Interviewer: An arginine on one helix of our target, the Clp protease protein ClpS from Planctomycetia, meets side chains from both helices of a 69-residue minibinder.

The target sequence is: MSTRPPFRRSTNRLNRFGGRPTSSLGRSAPRYKVILHRAHDKDLPFVVRTLRRLTHFADAEATFRMWDAYHNGRTLVLVTHLERAELYVEQFGEHGLAASVEPA

The starting binder is: MTIKEKIEIAEKIEDKLDEKWDEIVKELKNPKISEKKRKIYEKLYEIVDIALAKIERLLMILYALEKNQ

Predicted structure:
Amino acid sequence: MSTRPPFRRSTNRLNRFGGRPTSSLGRSAPRYKVILHRAHDKDLPFVVRTLRRLTHFADAEATFRMWDAYHNGRTLVLVTHLERAELYVEQFGEHGLAASVEPA
Amino acid sequence: MTIKEKIEIAEKIEDKLDEKWDEIVKELKNPKISEKKRKIYEKLYEIVDIALAKIERLLMILYALEKNQ
């Protein structure tokens, strides 16, 4: 369960990106991958619990993503717009997990 | 309905949810927001964030299915 509101005492990082242009025809904004990296010293069930808490994945999906990161060094968690992707990376970091954003 | 048609519908849904997400975040960043309004937008944020996660996952599946047709 997430107990932290995402915007209480928020960092200036969320403010740096501002709003997006109003959408028109086609996709409204470029998409970004959220990549979770292998946690070399983390308890593997902790990684699963963190994935479930932050992404709302069912246990099977979170478990698959944990194993994918463990065996392959990285896993694709989701694809979303930049500001949301950066928030996920911040939240993973608050739980001691390394994540990154890449263009989709 | 074809996989391509499902993708087009899902992409439109995601775009609308992204607009709602941006609106909610803008309101939550407003330093003058009342406590009552903040609690409402925090609840809306969770609903929209869950819906976005689901539609984004669905799109990943649909793109994979389209590639393997």
């Amino acid at each position: 369960m997430s107990t932290r509101p995402p915007f209480r005492r928020s960092t200036n990082r969320l403010n740096r990106f501002g709003g997006r242009p109003t959408s028109s025809l086609g996709r409204s904004a470029p998409r970004y991958k959220v990549i979770l990296h292998r946690a070399h010293d983390k308890d593997l069930p902790f990684v699963v619990r963190t994935l479930r808490r932050l992404t709302h994945f069912a246990d099977a999906e979170a478990t698959f993503r944990m194993w994918d990161a463990y065996h392959n060094g990285r896993t694709l968690v989701l694809v979303t717009h930049l500001e949301r992707a950066e928030l996920y990376v911040e939240q993973f970091g608050e739980h001691g997990l390394a994540a990154s954003v890449e263009p989709a | 309905m074809t996989i391509k048609e499902k993708i087009e519908i899902a992409e439109k849904i995601e775009d609308k949810l992204d607009e709602k997400w941006d609106e909610i975040v803008k309101e939550l960043k407003n330093p003058k927001i009342s406590e009552k309004k903040r609690k409402i937008y925090e609840k809306l944020y969770e609903i929209v964030d869950i819906a976005l996660a689901k539609i984004e996952r669905l799109l990943m599946i649909l793109y994979a299915l389209e590639k393997n047709q």

How does the binder surround that arginine?

Designer: Target Arg84 forms salt bridges with binder Asp49 and Glu56, while binder Trp21 and Leu52 lie against it. Every structure and effect on binding here is a computational judgment of a predicted interface, not a measurement. We compare each mutant with the reference, the best design so far.

Interviewer: Trp21, on the binder's first helix, rests against target His81, Glu83 and Arg84. Does changing Trp21 to Leu reduce the predicted affinity?

Designer: Yes, it reduces it, so Trp21 stays. Leucine only grazes Arg84, and the binder shifts, losing salt bridges to target Arg27. Leucine is probably too small to cover the surface that the broad indole ring spans.

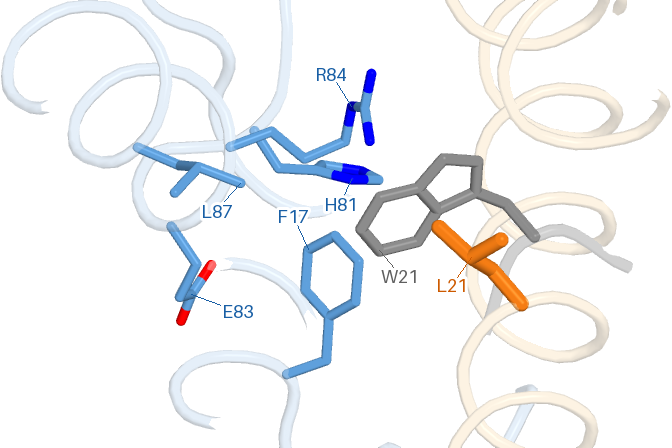
Binder Trp21 to Leu near target His81, Glu83 and Arg84, with the old side chain gray, the new one orange and target residues blue. Here and below, any dashes link polar atoms that lie close in one sampled model; the text counts only contacts that most of the models share.

Interviewer: On the second helix, Asp49 holds target Arg84 through a backbone hydrogen bond as well as its salt bridge. Would Asp49 to Tyr make a stronger or weaker candidate?

Designer: Weaker, the prediction suggests, so we keep Asp49. Tyrosine reaches target Pro5, Leu87 and Tyr88, and hydrogen-bonds to Gln91 and the Leu54 backbone. But the binder moves, and its Trp21 loses target His81 and Glu83. The new contacts apparently cannot repay the lost charge pair and disturbed packing.

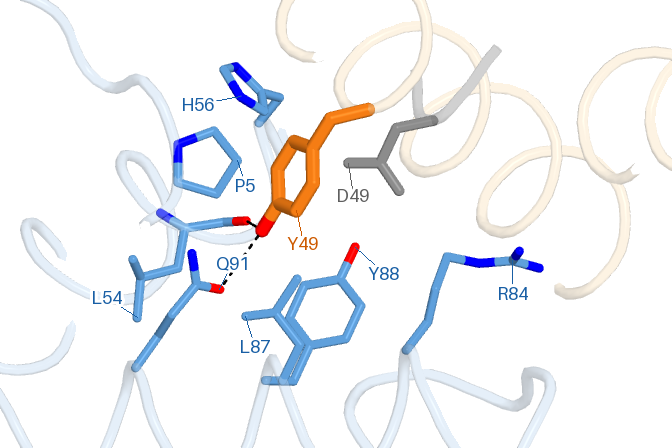
Binder Asp49 to Tyr, with target Pro5, Leu54, Arg84, Tyr88 and Gln91.

Interviewer: Binder Glu19 just brushes target Arg20. Does Glu19 to Tyr push the computed affinity up or down?

Designer: Neither direction, it seems. Tyrosine finds no lasting partner, so this position probably contributes little. The starting design remains the reference.

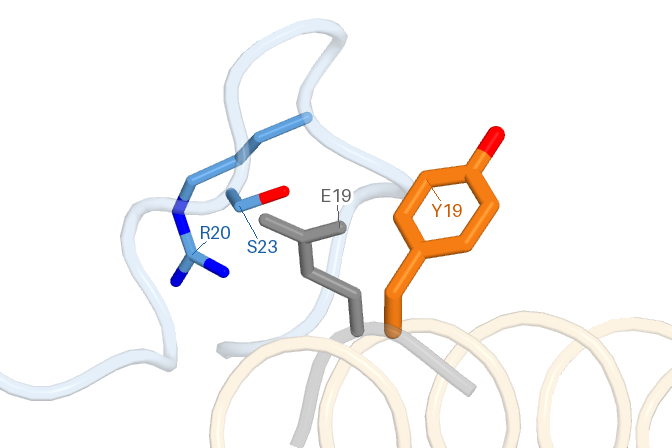
Binder Glu19 to Tyr, with target Arg20 and Ser23.

Interviewer: Binder Asp22 makes faint contact with target His81. Is Asp22 to Tyr expected to keep, gain or lose binding?

Designer: It is likely to gain binding, and this mutant becomes the reference. The ring lies against target Pro21, His81 and Glu83. That packing could help, but so could removing a negative charge near Glu83, and this comparison alone cannot separate the two.

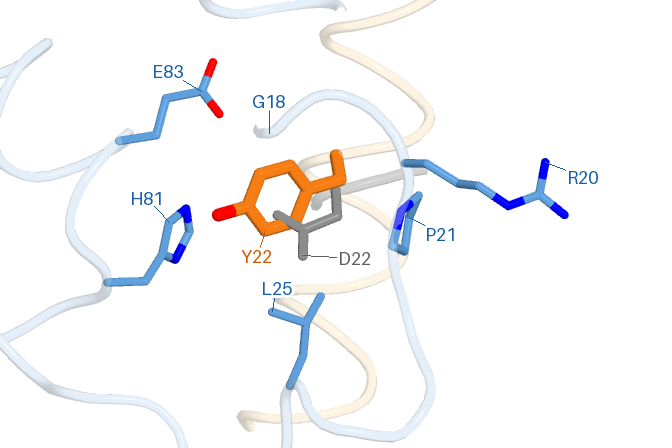
Binder Asp22 to Tyr, with target Pro21, His81 and Glu83.

Interviewer: Binder Glu14 forms a salt bridge with target Arg31. Does Glu14 to Arg reduce the modelled affinity?

Designer: No, it raises it, and Arg14 joins Tyr22 in the reference. The new arginine lies against Arg31 despite their like charges, while binder Glu11 and Asp15 lose salt bridges to target Arg27 and Arg31, respectively. Arginines can stack their flat ends together, but these contacts don't really explain the gain.

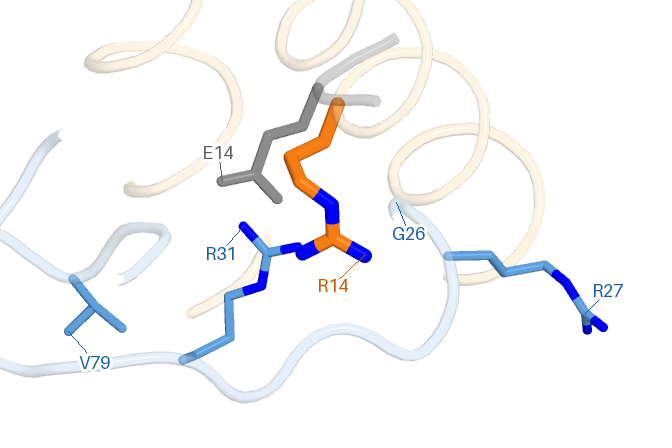
Binder Glu14 to Arg, with target Arg27 and Arg31.

Interviewer: Binder Ala53 scarcely reaches target Arg84. Would Ala53 to Thr be a stronger or weaker candidate?

Designer: Stronger, by the prediction, so Thr53 is carried forward too. Threonine hydrogen-bonds to Arg84. Meanwhile, binder Glu56 gives up its bonds to target Thr80 and Arg84 and pairs with target Arg31. A small hydroxyl-bearing side chain seems to suit the space beside Arg84, though the rearrangement may also contribute.

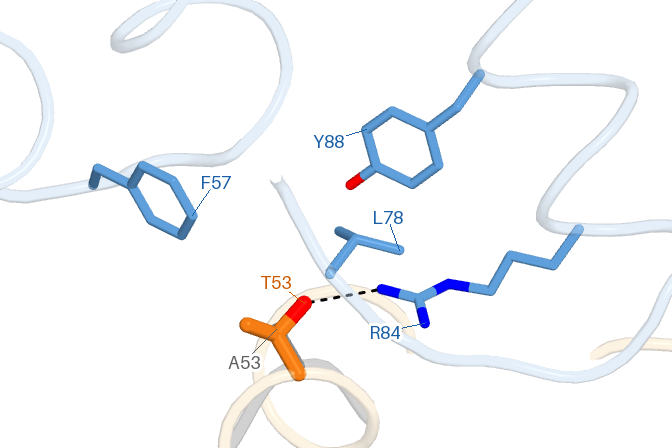
Binder Ala53 to Thr, with target Phe57, Leu78, Arg84 and Tyr88.

Interviewer: In this reference, binder Lys29 lies along target Leu14 and Asn15 and hydrogen-bonds to the Leu14 backbone. Does Lys29 to Gln move the predicted affinity up or down?

Designer: Neither way, apparently, and Lys29 stays. Glutamine only skims target Phe7 and Asn15, which suggests that the lysine's hydrogen bond is dispensable.

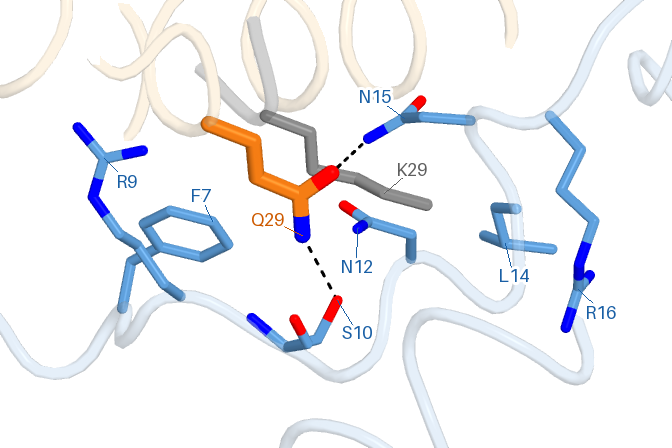
Binder Lys29 to Gln, with target Phe7, Leu14 and Asn15.

Interviewer: Binder Tyr45 leans on target Phe7. Should we expect Tyr45 to Leu to keep, gain or lose binding?

Designer: It is expected to lose binding, so we retain Tyr45. Leucine still touches Phe7, so having a contact is not the whole explanation. An aromatic ring may fit against phenylalanine better than a smaller, branched side chain does.

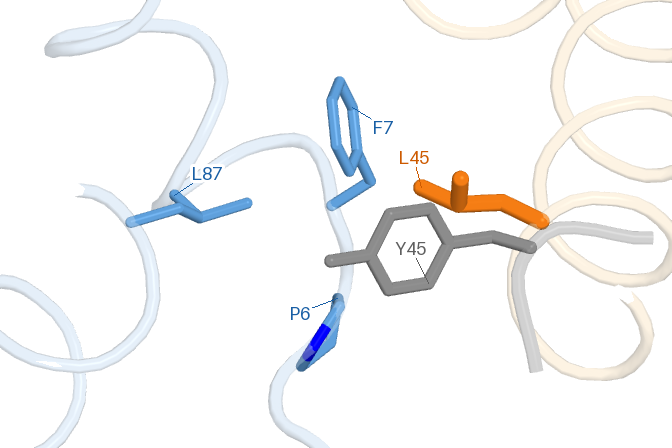
Binder Tyr45 to Leu, with target Pro6, Phe7 and Leu87.

Interviewer: Binder Asp15 now sits at the fringe of target Leu25 and Gly26. Does Asp15 to Asn lower the computed affinity?

Designer: No, it leaves it as is, and the reference stands. Asparagine makes only glancing contact with target Ser24, Arg27 and Ser28. With so loose an approach to this loop, the charge probably matters little.

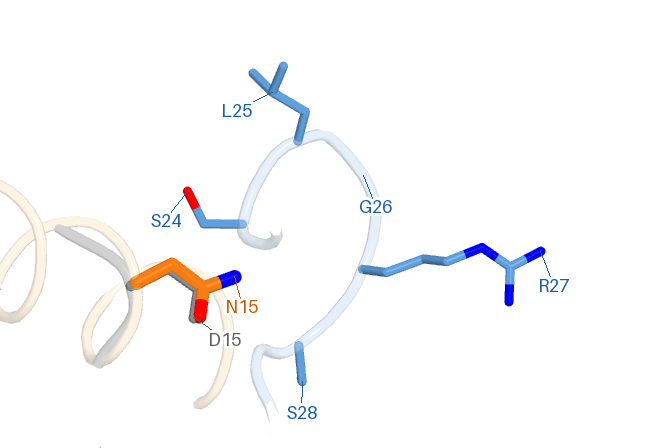
Binder Asp15 to Asn, with the target stretch from Ser24 to Ser28.

Interviewer: Binder Glu11 rests against target Arg27. Is Glu11 to Met a stronger or weaker candidate?

Designer: Neither; it is predicted to be equivalent, so Glu11 stays. Methionine just grazes target Ser28. Binder Asp15 gains a hydrogen bond to that serine, while binder Tyr22 loses target Pro21. These adjustments may cancel, or simply be minor.

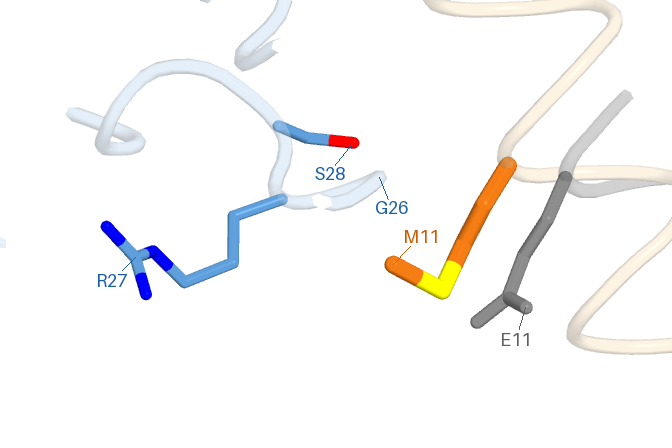
Binder Glu11 to Met, with target Gly26, Arg27 and Ser28.

Interviewer: Binder Tyr63 also contacts target Arg27. In your view, does Tyr63 to Glu push the modelled affinity up or down?

Designer: Neither direction, it seems, and we keep Tyr63. Glutamate could in principle pair with arginine, but it makes no stable target contact. The ring's contact appears to be worth little.

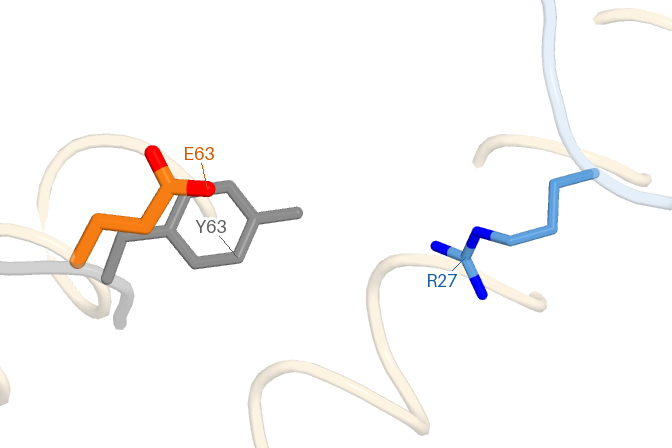
Binder Tyr63 to Glu, with target Arg27.

Interviewer: Binder Tyr22 covers target Pro21, His81 and Glu83, and now hydrogen-bonds to Glu83. Is Tyr22 to Lys expected to keep, gain or lose binding?

Designer: Likely to keep it, though the reference retains tyrosine. Lysine only brushes His81 and Glu83, and the binder shifts, bringing its Trp21 against target Leu87. Since lysine does about as well without the ring's packing, the earlier gain may owe more to removing aspartate's negative charge near Glu83.

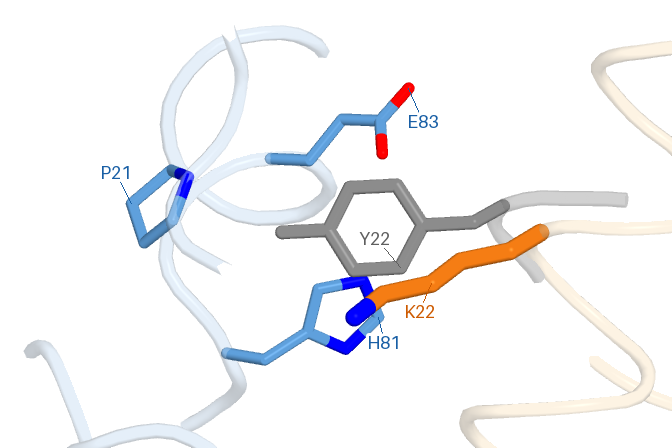
Binder Tyr22 to Lys, with target Pro21, His81 and Glu83.

Interviewer: Binder Glu66 has a salt bridge to target Arg27. Does Glu66 to Asp reduce the predicted affinity?

Designer: No, it stays about level, and Glu66 remains. The shorter aspartate loses touch with the target. The bridge probably adds little, as is common for charge pairs exposed to water.

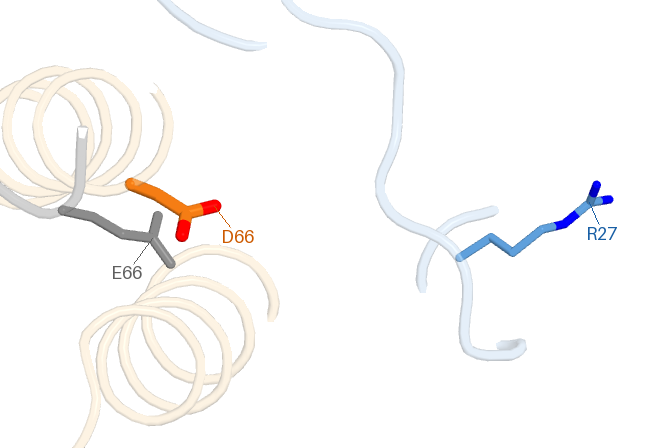
Binder Glu66 to Asp, with target Arg27.

Interviewer: Binder Glu46 lies against target His56. Would Glu46 to Met be stronger or weaker?

Designer: Neither; the two are computed to be comparable, so the reference holds. Methionine meets the same histidine, suggesting that this contact needs no negative charge.

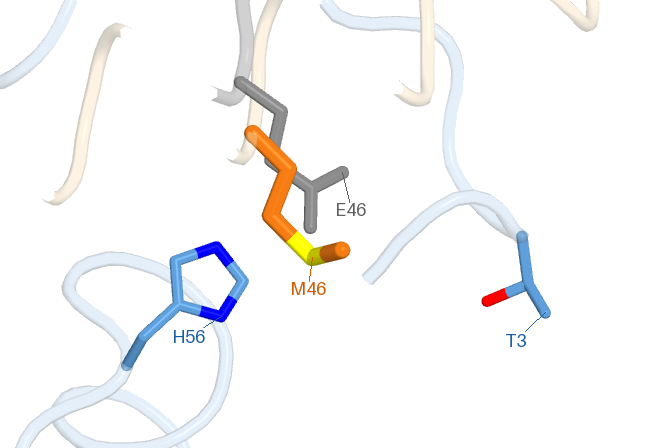
Binder Glu46 to Met, with target Thr3 and His56.

Interviewer: Back at binder Glu11, beside target Arg27, does Glu11 to Arg send the expected affinity up or down?

Designer: Neither way, so the change is set aside. Arginine has no consistent target partner, and binder Asp15 again bonds to target Ser28. Acidic, hydrophobic and basic side chains all fare alike, so position 11 looks peripheral.

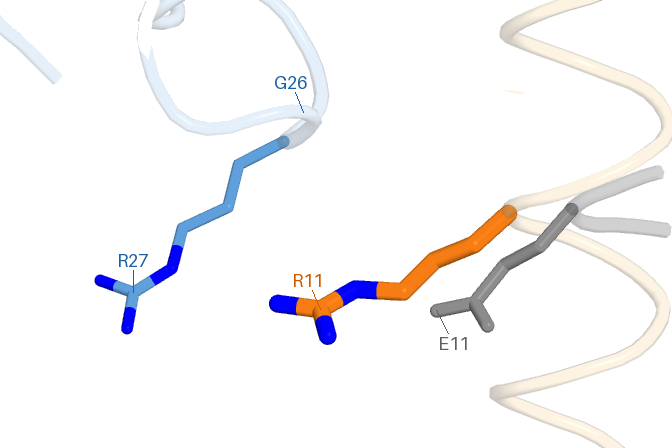
Binder Glu11 to Arg, with target Gly26 and Arg27.

Interviewer: Binder Glu42 sits against target Pro5. Is Glu42 to Gln predicted to keep, gain or lose binding?

Designer: Likely to keep it, and Glu42 stays. Glutamine preserves the proline contact, presumably because its shape is so similar. Binder Tyr22 loses its hydrogen bond to target Glu83, and binder Lys29 its packing against target Leu14, without evident cost.

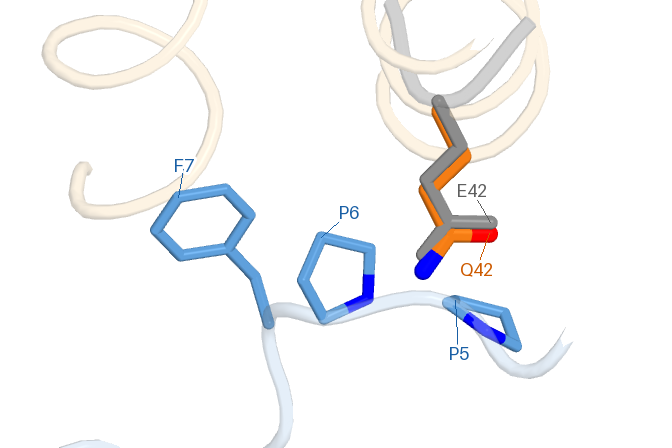
Binder Glu42 to Gln, with target Pro5, Pro6 and Phe7.

Interviewer: Which design comes out best overall?

Designer: The one combining Asp22 to Tyr, Glu14 to Arg and Ala53 to Thr. Its predicted binding is far better than the start's, and its interface is modelled with confidence.

Its sequence is: MTIKEKIEIAEKIRDKLDEKWYEIVKELKNPKISEKKRKIYEKLYEIVDIALTKIERLLMILYALEKNQ

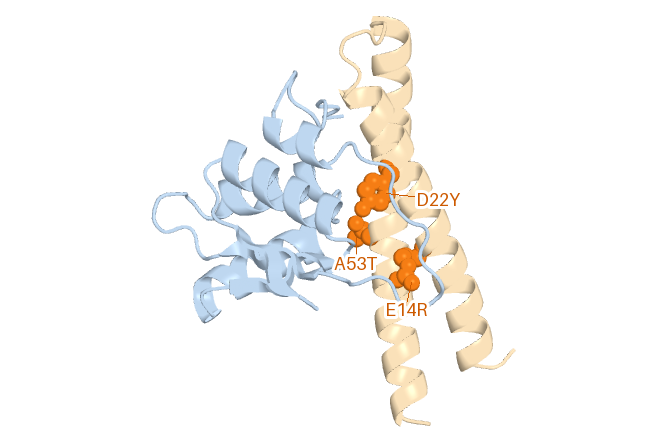
The whole final complex, with the target pale blue, the binder pale orange and the changed side chains Arg14, Tyr22 and Thr53 as orange spheres.

Interviewer: So what does this target want from a binder?

Designer: The predictions favor a close fit around target Arg84, with a broad tryptophan at binder position 21, a compact acid at 49 and a small hydrogen-bonding threonine at 53. They also favor an aromatic ring at 45 against target Phe7, and tyrosine or lysine at 22 near target Glu83. Arginine is preferred to glutamate at 14, for reasons that remain unclear.

They argue against shrinking the rings at 21 or 45 to leucine, putting bulky tyrosine at 49, or leaving aspartate at 22. Binder positions 11, 15, 19, 29, 42, 46, 63 and 66 tolerate the changes considered, so contacts with target Arg27 appear to matter less than the fit around Arg84 and Phe7.